User: What is the target, and where does the binder sit?

Expert: It is a putative Se/S carrier protein-like domain-containing protein from Syntrophothermus. The binder, a nanobody, sits against a mostly helical surface that mixes charged side chains with small hydrophobic ones.

User: Here is the target: MEEVDWYVLFPNHHEGLRLYRKLQVHGISCTIAPTPRAVSCCCGISLVVPAEAVDEVKAVAETVQVKVEGIVPVAKRKQWKYRSS

And the starting nanobody: QVQLQESGGGLVQAGGSLRLSCAASGSISSFNILGWYRQAPGKQRELVAVIFRGALDYADSVKGRFTISRDNAKNTVYLQMDSLRPEDTAVYYCNAYNFRGGSQRYWGQGTQVTVSS

Backbone model:
Amino acid sequence: MEEVDWYVLFPNHHEGLRLYRKLQVHGISCTIAPTPRAVSCCCGISLVVPAEAVDEVKAVAETVQVKVEGIVPVAKRKQWKYRSS
Amino acid sequence: QVQLQESGGGLVQAGGSLRLSCAASGSISSFNILGWYRQAPGKQRELVAVIFRGALDYADSVKGRFTISRDNAKNTVYLQMDSLRPEDTAVYYCNAYNFRGGSQRYWGQGTQVTVSS
């Protein structure tokens, strides 16, 4: 299986932070991260979520009426230990 | 197929209270998300309160005044509305949502709440 992180994309910071807070209320794991440059939407923040949570994240976003531009897989960065350089 | 029926709406003076009930024709424990929405004339339907993963959450405009709860034995979801304001005037809708196994969302027909000044 490809190792991917799932990125939730937003039109602006307000929508991203709003969904982040709602996911925290419901105990859904997510991490605020910069939007990857490989993704062509506007610069800003994204949320990284586990693959198993993607359906719950979609459901929460619909329920709390947060605008989401998309939820996309992005290849994980390689470890930056002794060999990545 | 699950049917939802709201009751408890009506006319109330500002500062008053109402309790809305949403009776389900089936088990509400099978739904992932239970909630209340409202729609005022000319506005989009908005979330008021939700139960998901055992946590309760509310729209900022109703926090501290409204309380969502459930009674699984009666297959009923409640919305206790206290300190009502004219801005709370809307049709209130119960919603039950199961996003797993084919995504099923059910709405009630709505109950009118009117808050007079």
């Amino acid at each position: 299986m490809e190792e991917v992180d799932w990125y939730v994309l937003f039109p602006n910071h307000h929508e991203g932070l709003r969904l982040y807070r709602k996911l925290q209320v419901h105990g859904i794991s997510c991490t605020i991260a910069p939007t990857p440059r490989a993704v062509s939407c506007c610069c800003g923040i994204s949320l990284v979520v586990p693959a198993e949570a993607v359906d719950e994240v979609k459901a929460v976003a619909e329920t709390v009426q947060v605008k989401v531009e998309g939820i996309v897989p992005v290849a994980k960065r390689k470890q930056w230990k002794y060999r990545s350089s | 197929q699950v049917q939802l029926q709201e009751s408890g709406g009506g006319l109330v003076q500002a500062g008053g209270s109402l309790r809305l009930s949403c009776a389900a024709s089936g088990s509400i424990s099978s739904f992932n998300i239970l909630g209340w929405y409202r729609q005022a004339p000319g506005k989009q339907r908005e979330l008021v309160a939700v139960i998901f993963r055992g946590a309760l959450d509310y729209a900022d405009s109703v926090k501290g005044r409204f309380t969502i709860s459930r009674d699984n034995a009666k297959n009923t979801v409640y919305l206790q509305m206290d300190s009502l304001r004219p801005e709370d005037t809307a049709v209130y809708y119960c919603n039950a949502y199961n996003f797993r196994g084919g995504s099923q969302r059910y709405w009630g027909q709505g109950t009118q709440v009117t808050v007079s000044s």

How should I read your answers?

Expert: Every structure and binding outcome is a computer prediction, not a measurement. Numbering runs sequentially along each chain, without an antibody scheme. Each step is compared with the current lead, initially the starting nanobody, and all swaps are in the binder.

User: What happens with isoleucine 33 to valine plus phenylalanine 52 to leucine?

Expert: The pair is predicted to destabilize the complex greatly. In the lead, Ile33 in CDR1 rests on target Ala59, and Phe52 in CDR2 on target His26, Ile28, Glu56 and Val60. The variant has no reliable pose, and this step cannot separate the swaps.

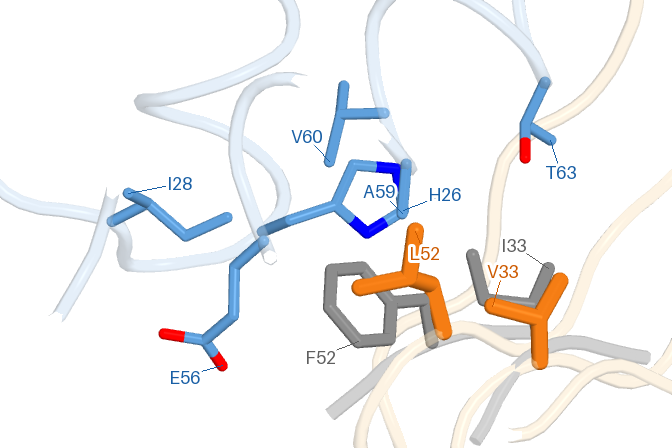
Isoleucine 33 to valine and phenylalanine 52 to leucine near target His26, Ala59 and Val60, with old side chains gray, new ones orange and target residues blue. The close-ups each come from a single predicted structure, whose polar contacts are dashed; the discussion ignores those that don't recur across predictions.

User: And phenylalanine 99 to leucine, in CDR3?

Expert: Predicted binding is stronger, making this the current lead. Leucine keeps the ring's packing on target Asp55 and Glu56 but leaves Ala59, whose backbone gains a hydrogen bond from binder Arg105. Binder Tyr97 loses its hydrogen bond to target Glu62, and binder Arg100 its salt bridge to Glu56. The smaller side chain may let the loop settle better.

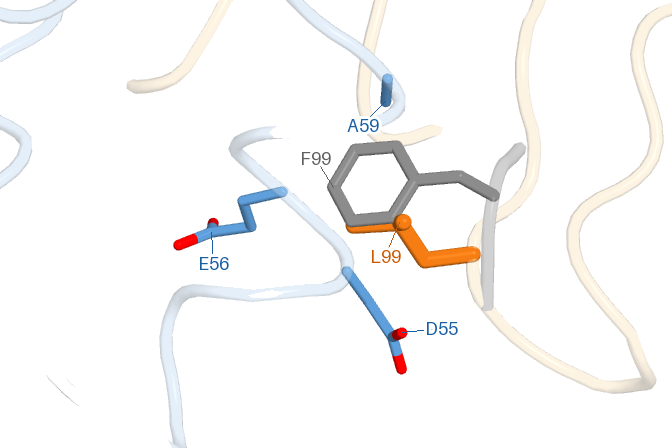
Phenylalanine 99 to leucine, with target Asp55, Glu56 and Ala59.

User: What about leucine 99 to lysine?

Expert: It is strongly disfavored by the calculation. Despite its complementary charge, lysine only grazes target Glu52 and Glu56, and binder Ala55 and Asp57 lose packing around target Val25. Nonpolar packing seems more useful here than charge.

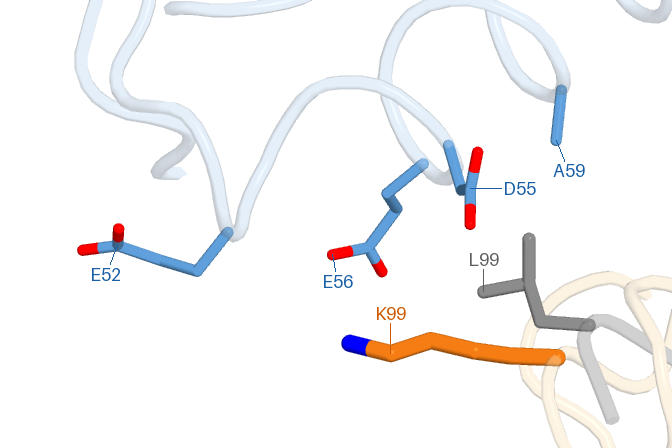
Leucine 99 to lysine, with target Glu52, Asp55 and Glu56.

User: Phenylalanine 52 to leucine by itself?

Expert: This is predicted to be neutral, so the lead stays. Leucine keeps the backbone hydrogen bond and packing with target His26 but drops the ring's other contacts, while binder Ile33 gains target Val60 and Thr63, perhaps compensating. That points to Val33, or the combination, in the first step, although the lead has since changed.

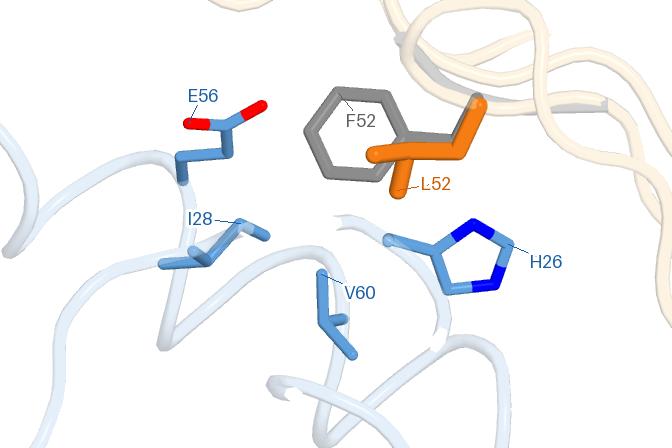
Phenylalanine 52 to leucine, with target His26, Ile28, Glu56 and Val60.

User: How does leucine 56 to asparagine fare?

Expert: Predicted binding is about the same, and the lead is unchanged. Either CDR2 residue merely brushes target Val25, so polarity probably matters little here.

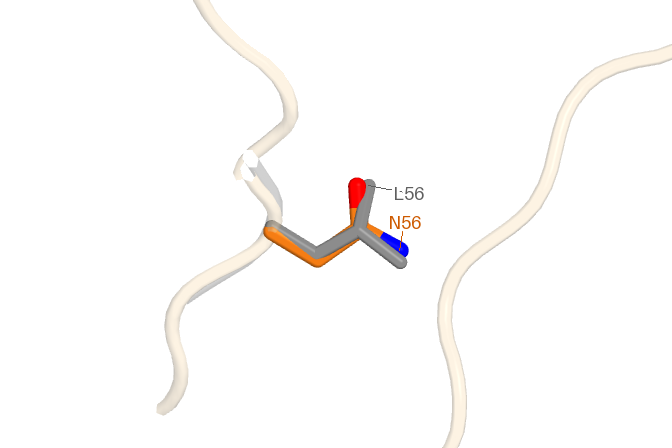
Leucine 56 to asparagine, with no target residue near enough to draw.

User: Isoleucine 33 to tyrosine?

Expert: The swap is predicted to be highly deleterious. Tyrosine trades target Ala59 for packing on Glu56 and Val60 and a hydrogen bond to Glu56. However, binder Phe52 and Arg53 lose target Ile28, and Arg53 its bond to Gly27, suggesting that the bulky ring displaces CDR2.

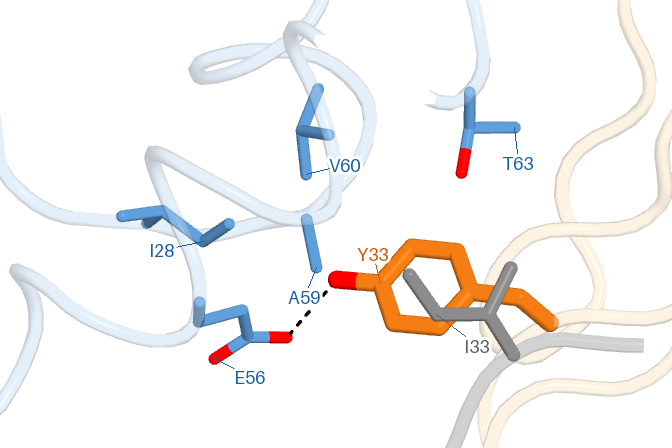
Isoleucine 33 to tyrosine, with target Ile28, Glu56, Ala59 and Val60.

User: Aspartate 57 to threonine with tyrosine 97 to phenylalanine?

Expert: Predicted binding is much weaker, with no dependable pose. In the lead, Asp57 in CDR2 forms a salt bridge with target Lys22 and packs on Val25, while Tyr97 in CDR3 rests on target Ala59. Losing the charge is a plausible cause, but either swap could contribute.

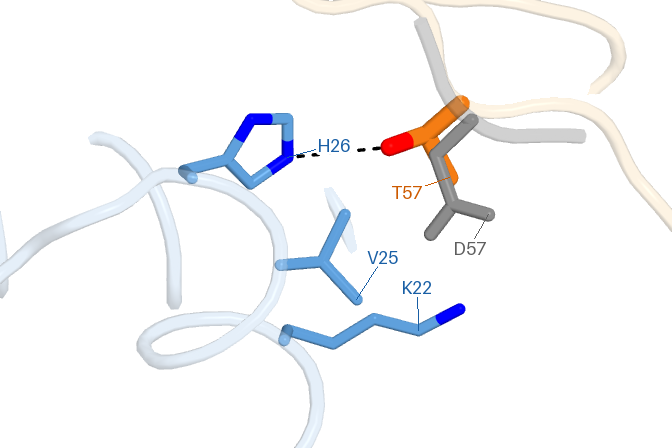
Aspartate 57 to threonine, with target Lys22, Val25 and His26.

User: What does tyrosine 97 to aspartate do?

Expert: The calculation strongly disfavors it, and the placement becomes uncertain. Aspartate may miss the ring's packing on target Ala59, and it would bring negative charge near target Glu62.

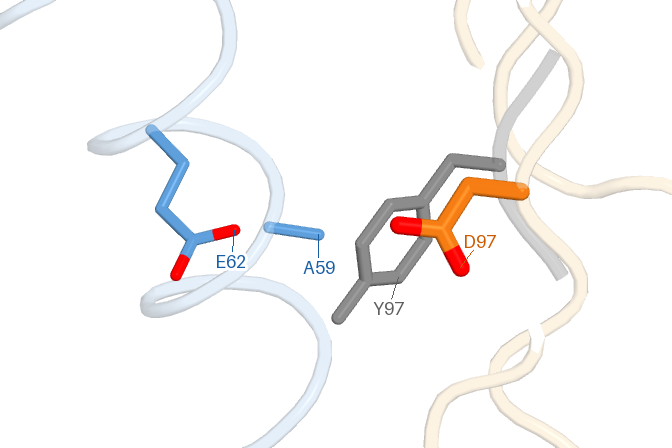
Tyrosine 97 to aspartate, with target Ala59 and Glu62.

User: And arginine 53 to isoleucine?

Expert: It is predicted to destabilize the complex severely, leaving no clear pose. This CDR2 arginine hydrogen-bonds to the backbone of target His26 and Gly27, packs on Ile28 and forms a salt bridge with Glu56. An isoleucine side chain could offer only the packing.

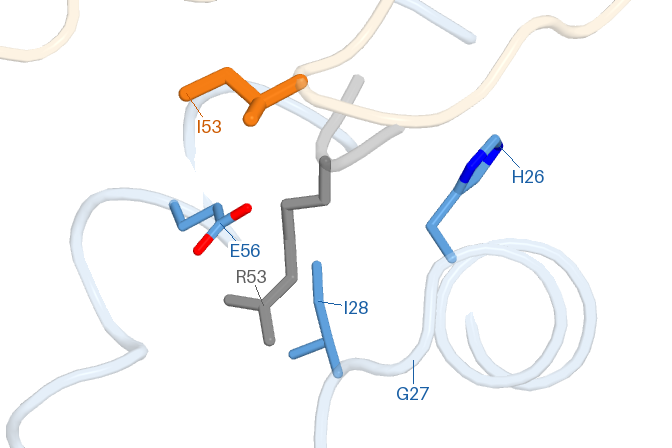
Arginine 53 to isoleucine, with target His26, Gly27, Ile28 and Glu56.

User: Arginine 53 to serine?

Expert: Predicted binding is again far weaker, without a trustworthy pose. Serine is polar but short and uncharged, so both swaps suggest that arginine's reach and charge matter.

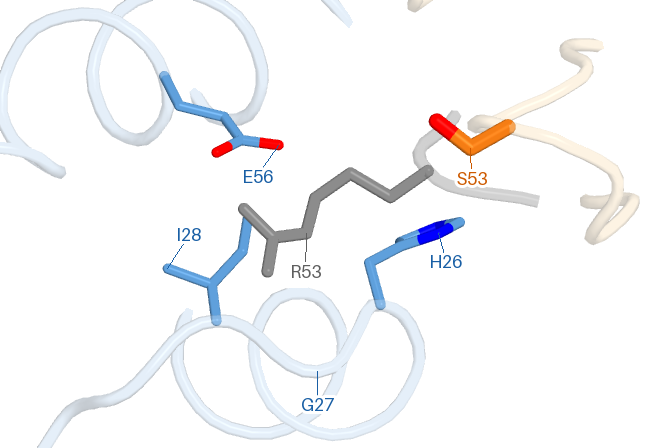
Arginine 53 to serine, with target His26, Gly27, Ile28 and Glu56.

User: How about aspartate 57 to alanine?

Expert: This is predicted to be very deleterious, and no convincing pose emerges. Alanine cannot pair with target Lys22. With the threonine result, that suggests the salt bridge helps anchor CDR2.

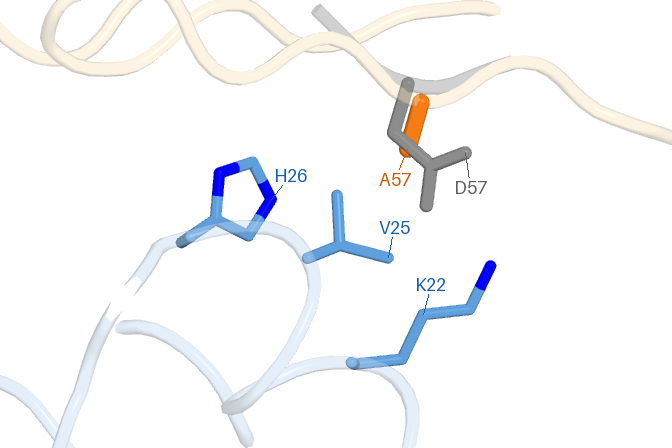
Aspartate 57 to alanine, laid onto the lead's pose, with target Lys22, Val25 and His26.

User: Isoleucine 33 to tyrosine together with arginine 105 to serine?

Expert: The pair is heavily disfavored by the calculation and cannot be placed reliably. In the lead, Arg105 in CDR3 packs and forms a salt bridge with target Glu62, and hydrogen-bonds to Thr63 and the Ala59 backbone. Tyr33 is already costly alone, so serine's share is unknown.

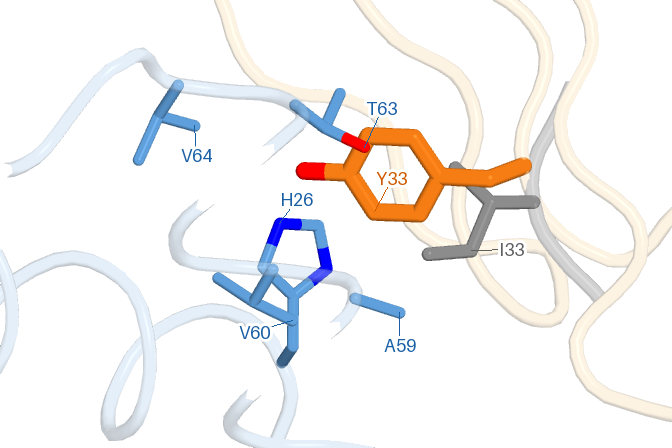
Isoleucine 33 to tyrosine, with target Ala59, Val60 and Thr63.

User: Arginine 105 to glutamate?

Expert: Predicted binding is much weaker, with no settled pose. Reversing the charge probably turns attraction to target Glu62 into repulsion.

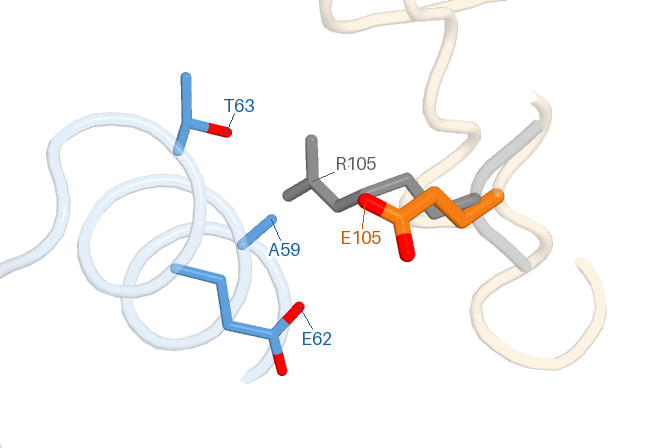
Arginine 105 to glutamate, laid onto the lead's pose, with target Ala59, Glu62 and Thr63.

User: What about tyrosine 97 to lysine?

Expert: It is predicted to destabilize the complex greatly, and the pose is uncertain. Lysine could in principle pair with target Glu62, but that apparently does not make up for the ring's packing on Ala59.

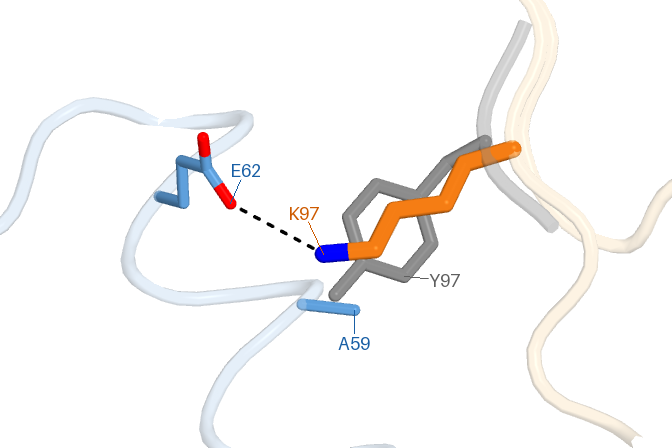
Tyrosine 97 to lysine, with target Ala59 and Glu62.

User: Phenylalanine 52 to tyrosine plus arginine 105 to serine?

Expert: Together they are predicted to be strongly deleterious, with no credible pose. Tyrosine adds a hydroxyl to the ring lying against target Ile28 and Val60, and serine removes the charge facing target Glu62. Neither swap is isolated.

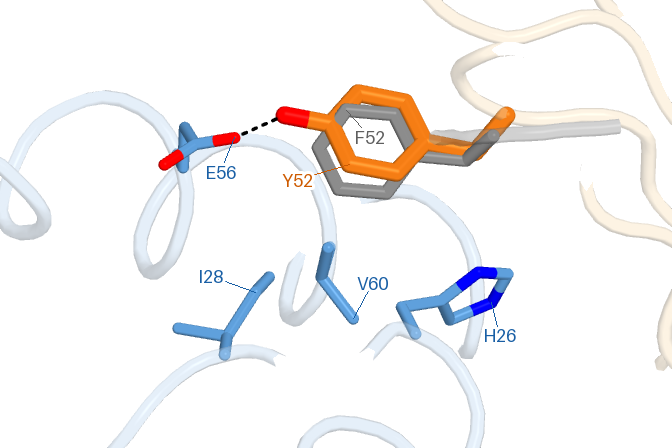
Phenylalanine 52 to tyrosine, with target His26, Ile28, Glu56 and Val60.

User: And valine 50 to threonine?

Expert: The calculation disfavors it by a wide margin and finds no firm placement. Val50 in CDR2 packs on target Thr63. Threonine has nearly the same shape, so the cost may lie in burying a hydroxyl.

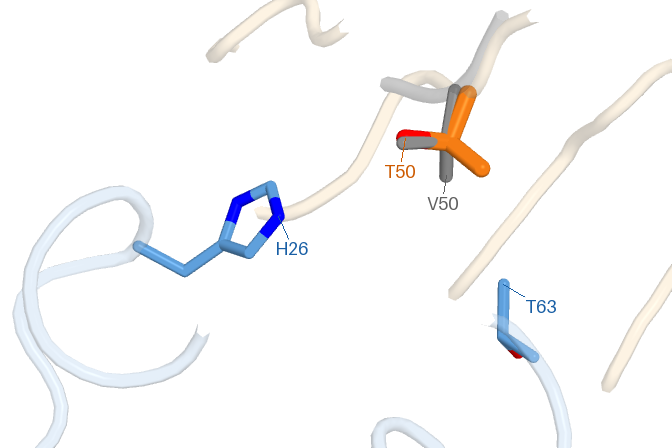
Valine 50 to threonine, with target His26 and Thr63.

User: Tyrosine 97 to lysine with serine 103 to isoleucine?

Expert: The pair is predicted to be beneficial and becomes the current lead. Lys97 leaves target Ala59, packs and forms a salt bridge with Glu62, and hydrogen-bonds to Thr63, while binder Arg105 loses its bonds to Ala59 and Thr63. In CDR3, Ser103 has no lasting contact, whereas Ile103 packs on target Lys58 and Ala59.

Since Lys97 alone is strongly disfavored, Ile103 makes the difference here, perhaps by replacing the ring's cover over Ala59. Its effect without Lys97 is unknown.

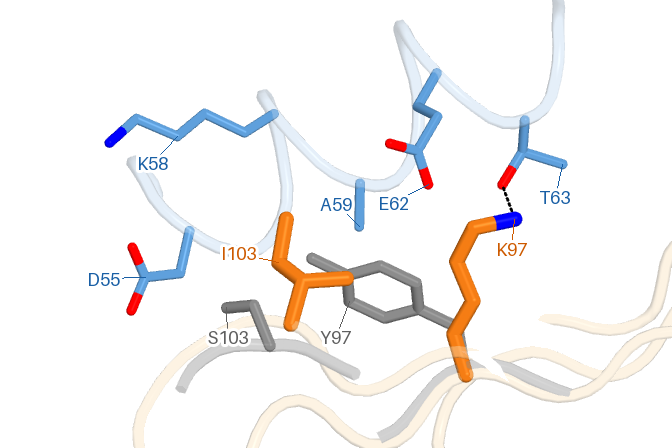
Tyrosine 97 to lysine and serine 103 to isoleucine, with target Lys58, Ala59, Glu62 and Thr63.

User: Phenylalanine 52 to valine?

Expert: This is predicted to stabilize the complex, so it becomes the current lead. Valine keeps the backbone hydrogen bond to target His26 and packing on His26 and Val60, giving up Ile28 and Glu56. Binder Ile33 gains target Val60 and Thr63, and binder Ala55 a backbone hydrogen bond to His26. Compact valine may let CDR2 sit closer. Leucine, neutral on an earlier lead, gives the same Ile33 contacts, so those alone do not explain the gain.

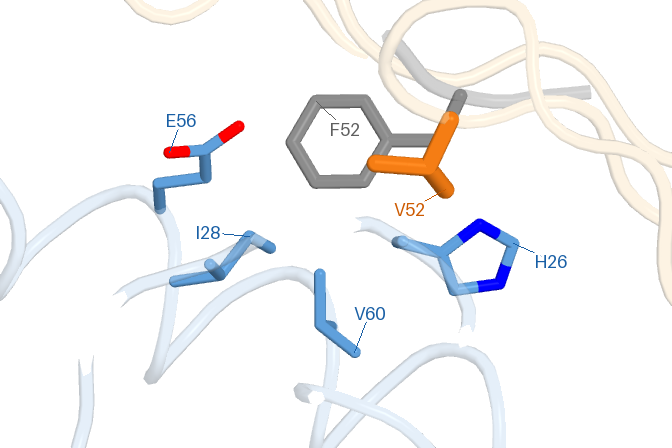
Phenylalanine 52 to valine, with target His26, Ile28, Glu56 and Val60.

User: Which design is best overall?

Expert: The one carrying Val52, Lys97, Leu99 and Ile103. Its predicted binding is far stronger than the start's, and its interface is modelled with confidence.

Its sequence is: QVQLQESGGGLVQAGGSLRLSCAASGSISSFNILGWYRQAPGKQRELVAVIVRGALDYADSVKGRFTISRDNAKNTVYLQMDSLRPEDTAVYYCNAKNLRGGIQRYWGQGTQVTVSS

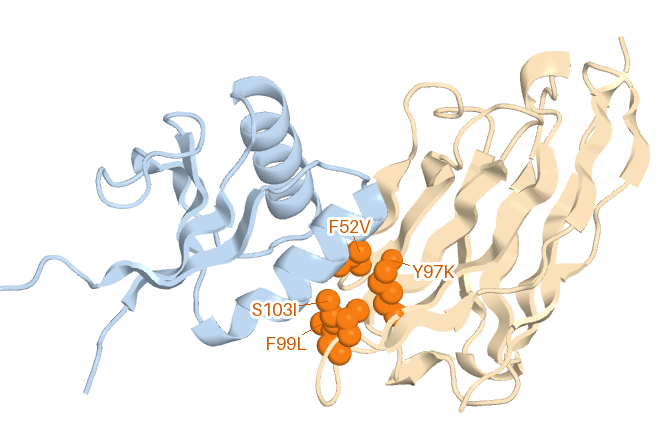
The final complex, with the target pale blue, the binder pale orange and the side chains that differ from the start as orange spheres.

User: So what does this target want from a binder?

Expert: The predictions favor matched charges around a snug nonpolar center. Binder Arg53 pairs with target Glu56, binder Asp57 with target Lys22, and binder Arg105 and Lys97 with target Glu62, though Lys97 is favored only alongside Ile103.

For packing, they favor aliphatic binder residues: Ile33, Val50 and Val52 over target Ala59, Val60, Thr63 and His26, Leu99 against target Glu56, and Ile103 on target Lys58 and Ala59. Framework Tyr37, Arg45 and Leu47 hold the target's stretch from Thr63 to Gln65, but are never varied. Binder position 56 tolerates a polar swap.

The predictions argue against removing the charges at binder positions 53 and 57, reversing the one at 105, or placing tyrosine at 33, threonine at 50, lysine at 99 or aspartate at 97. They also disfavor giving up the ring at 97 without other packing on target Ala59.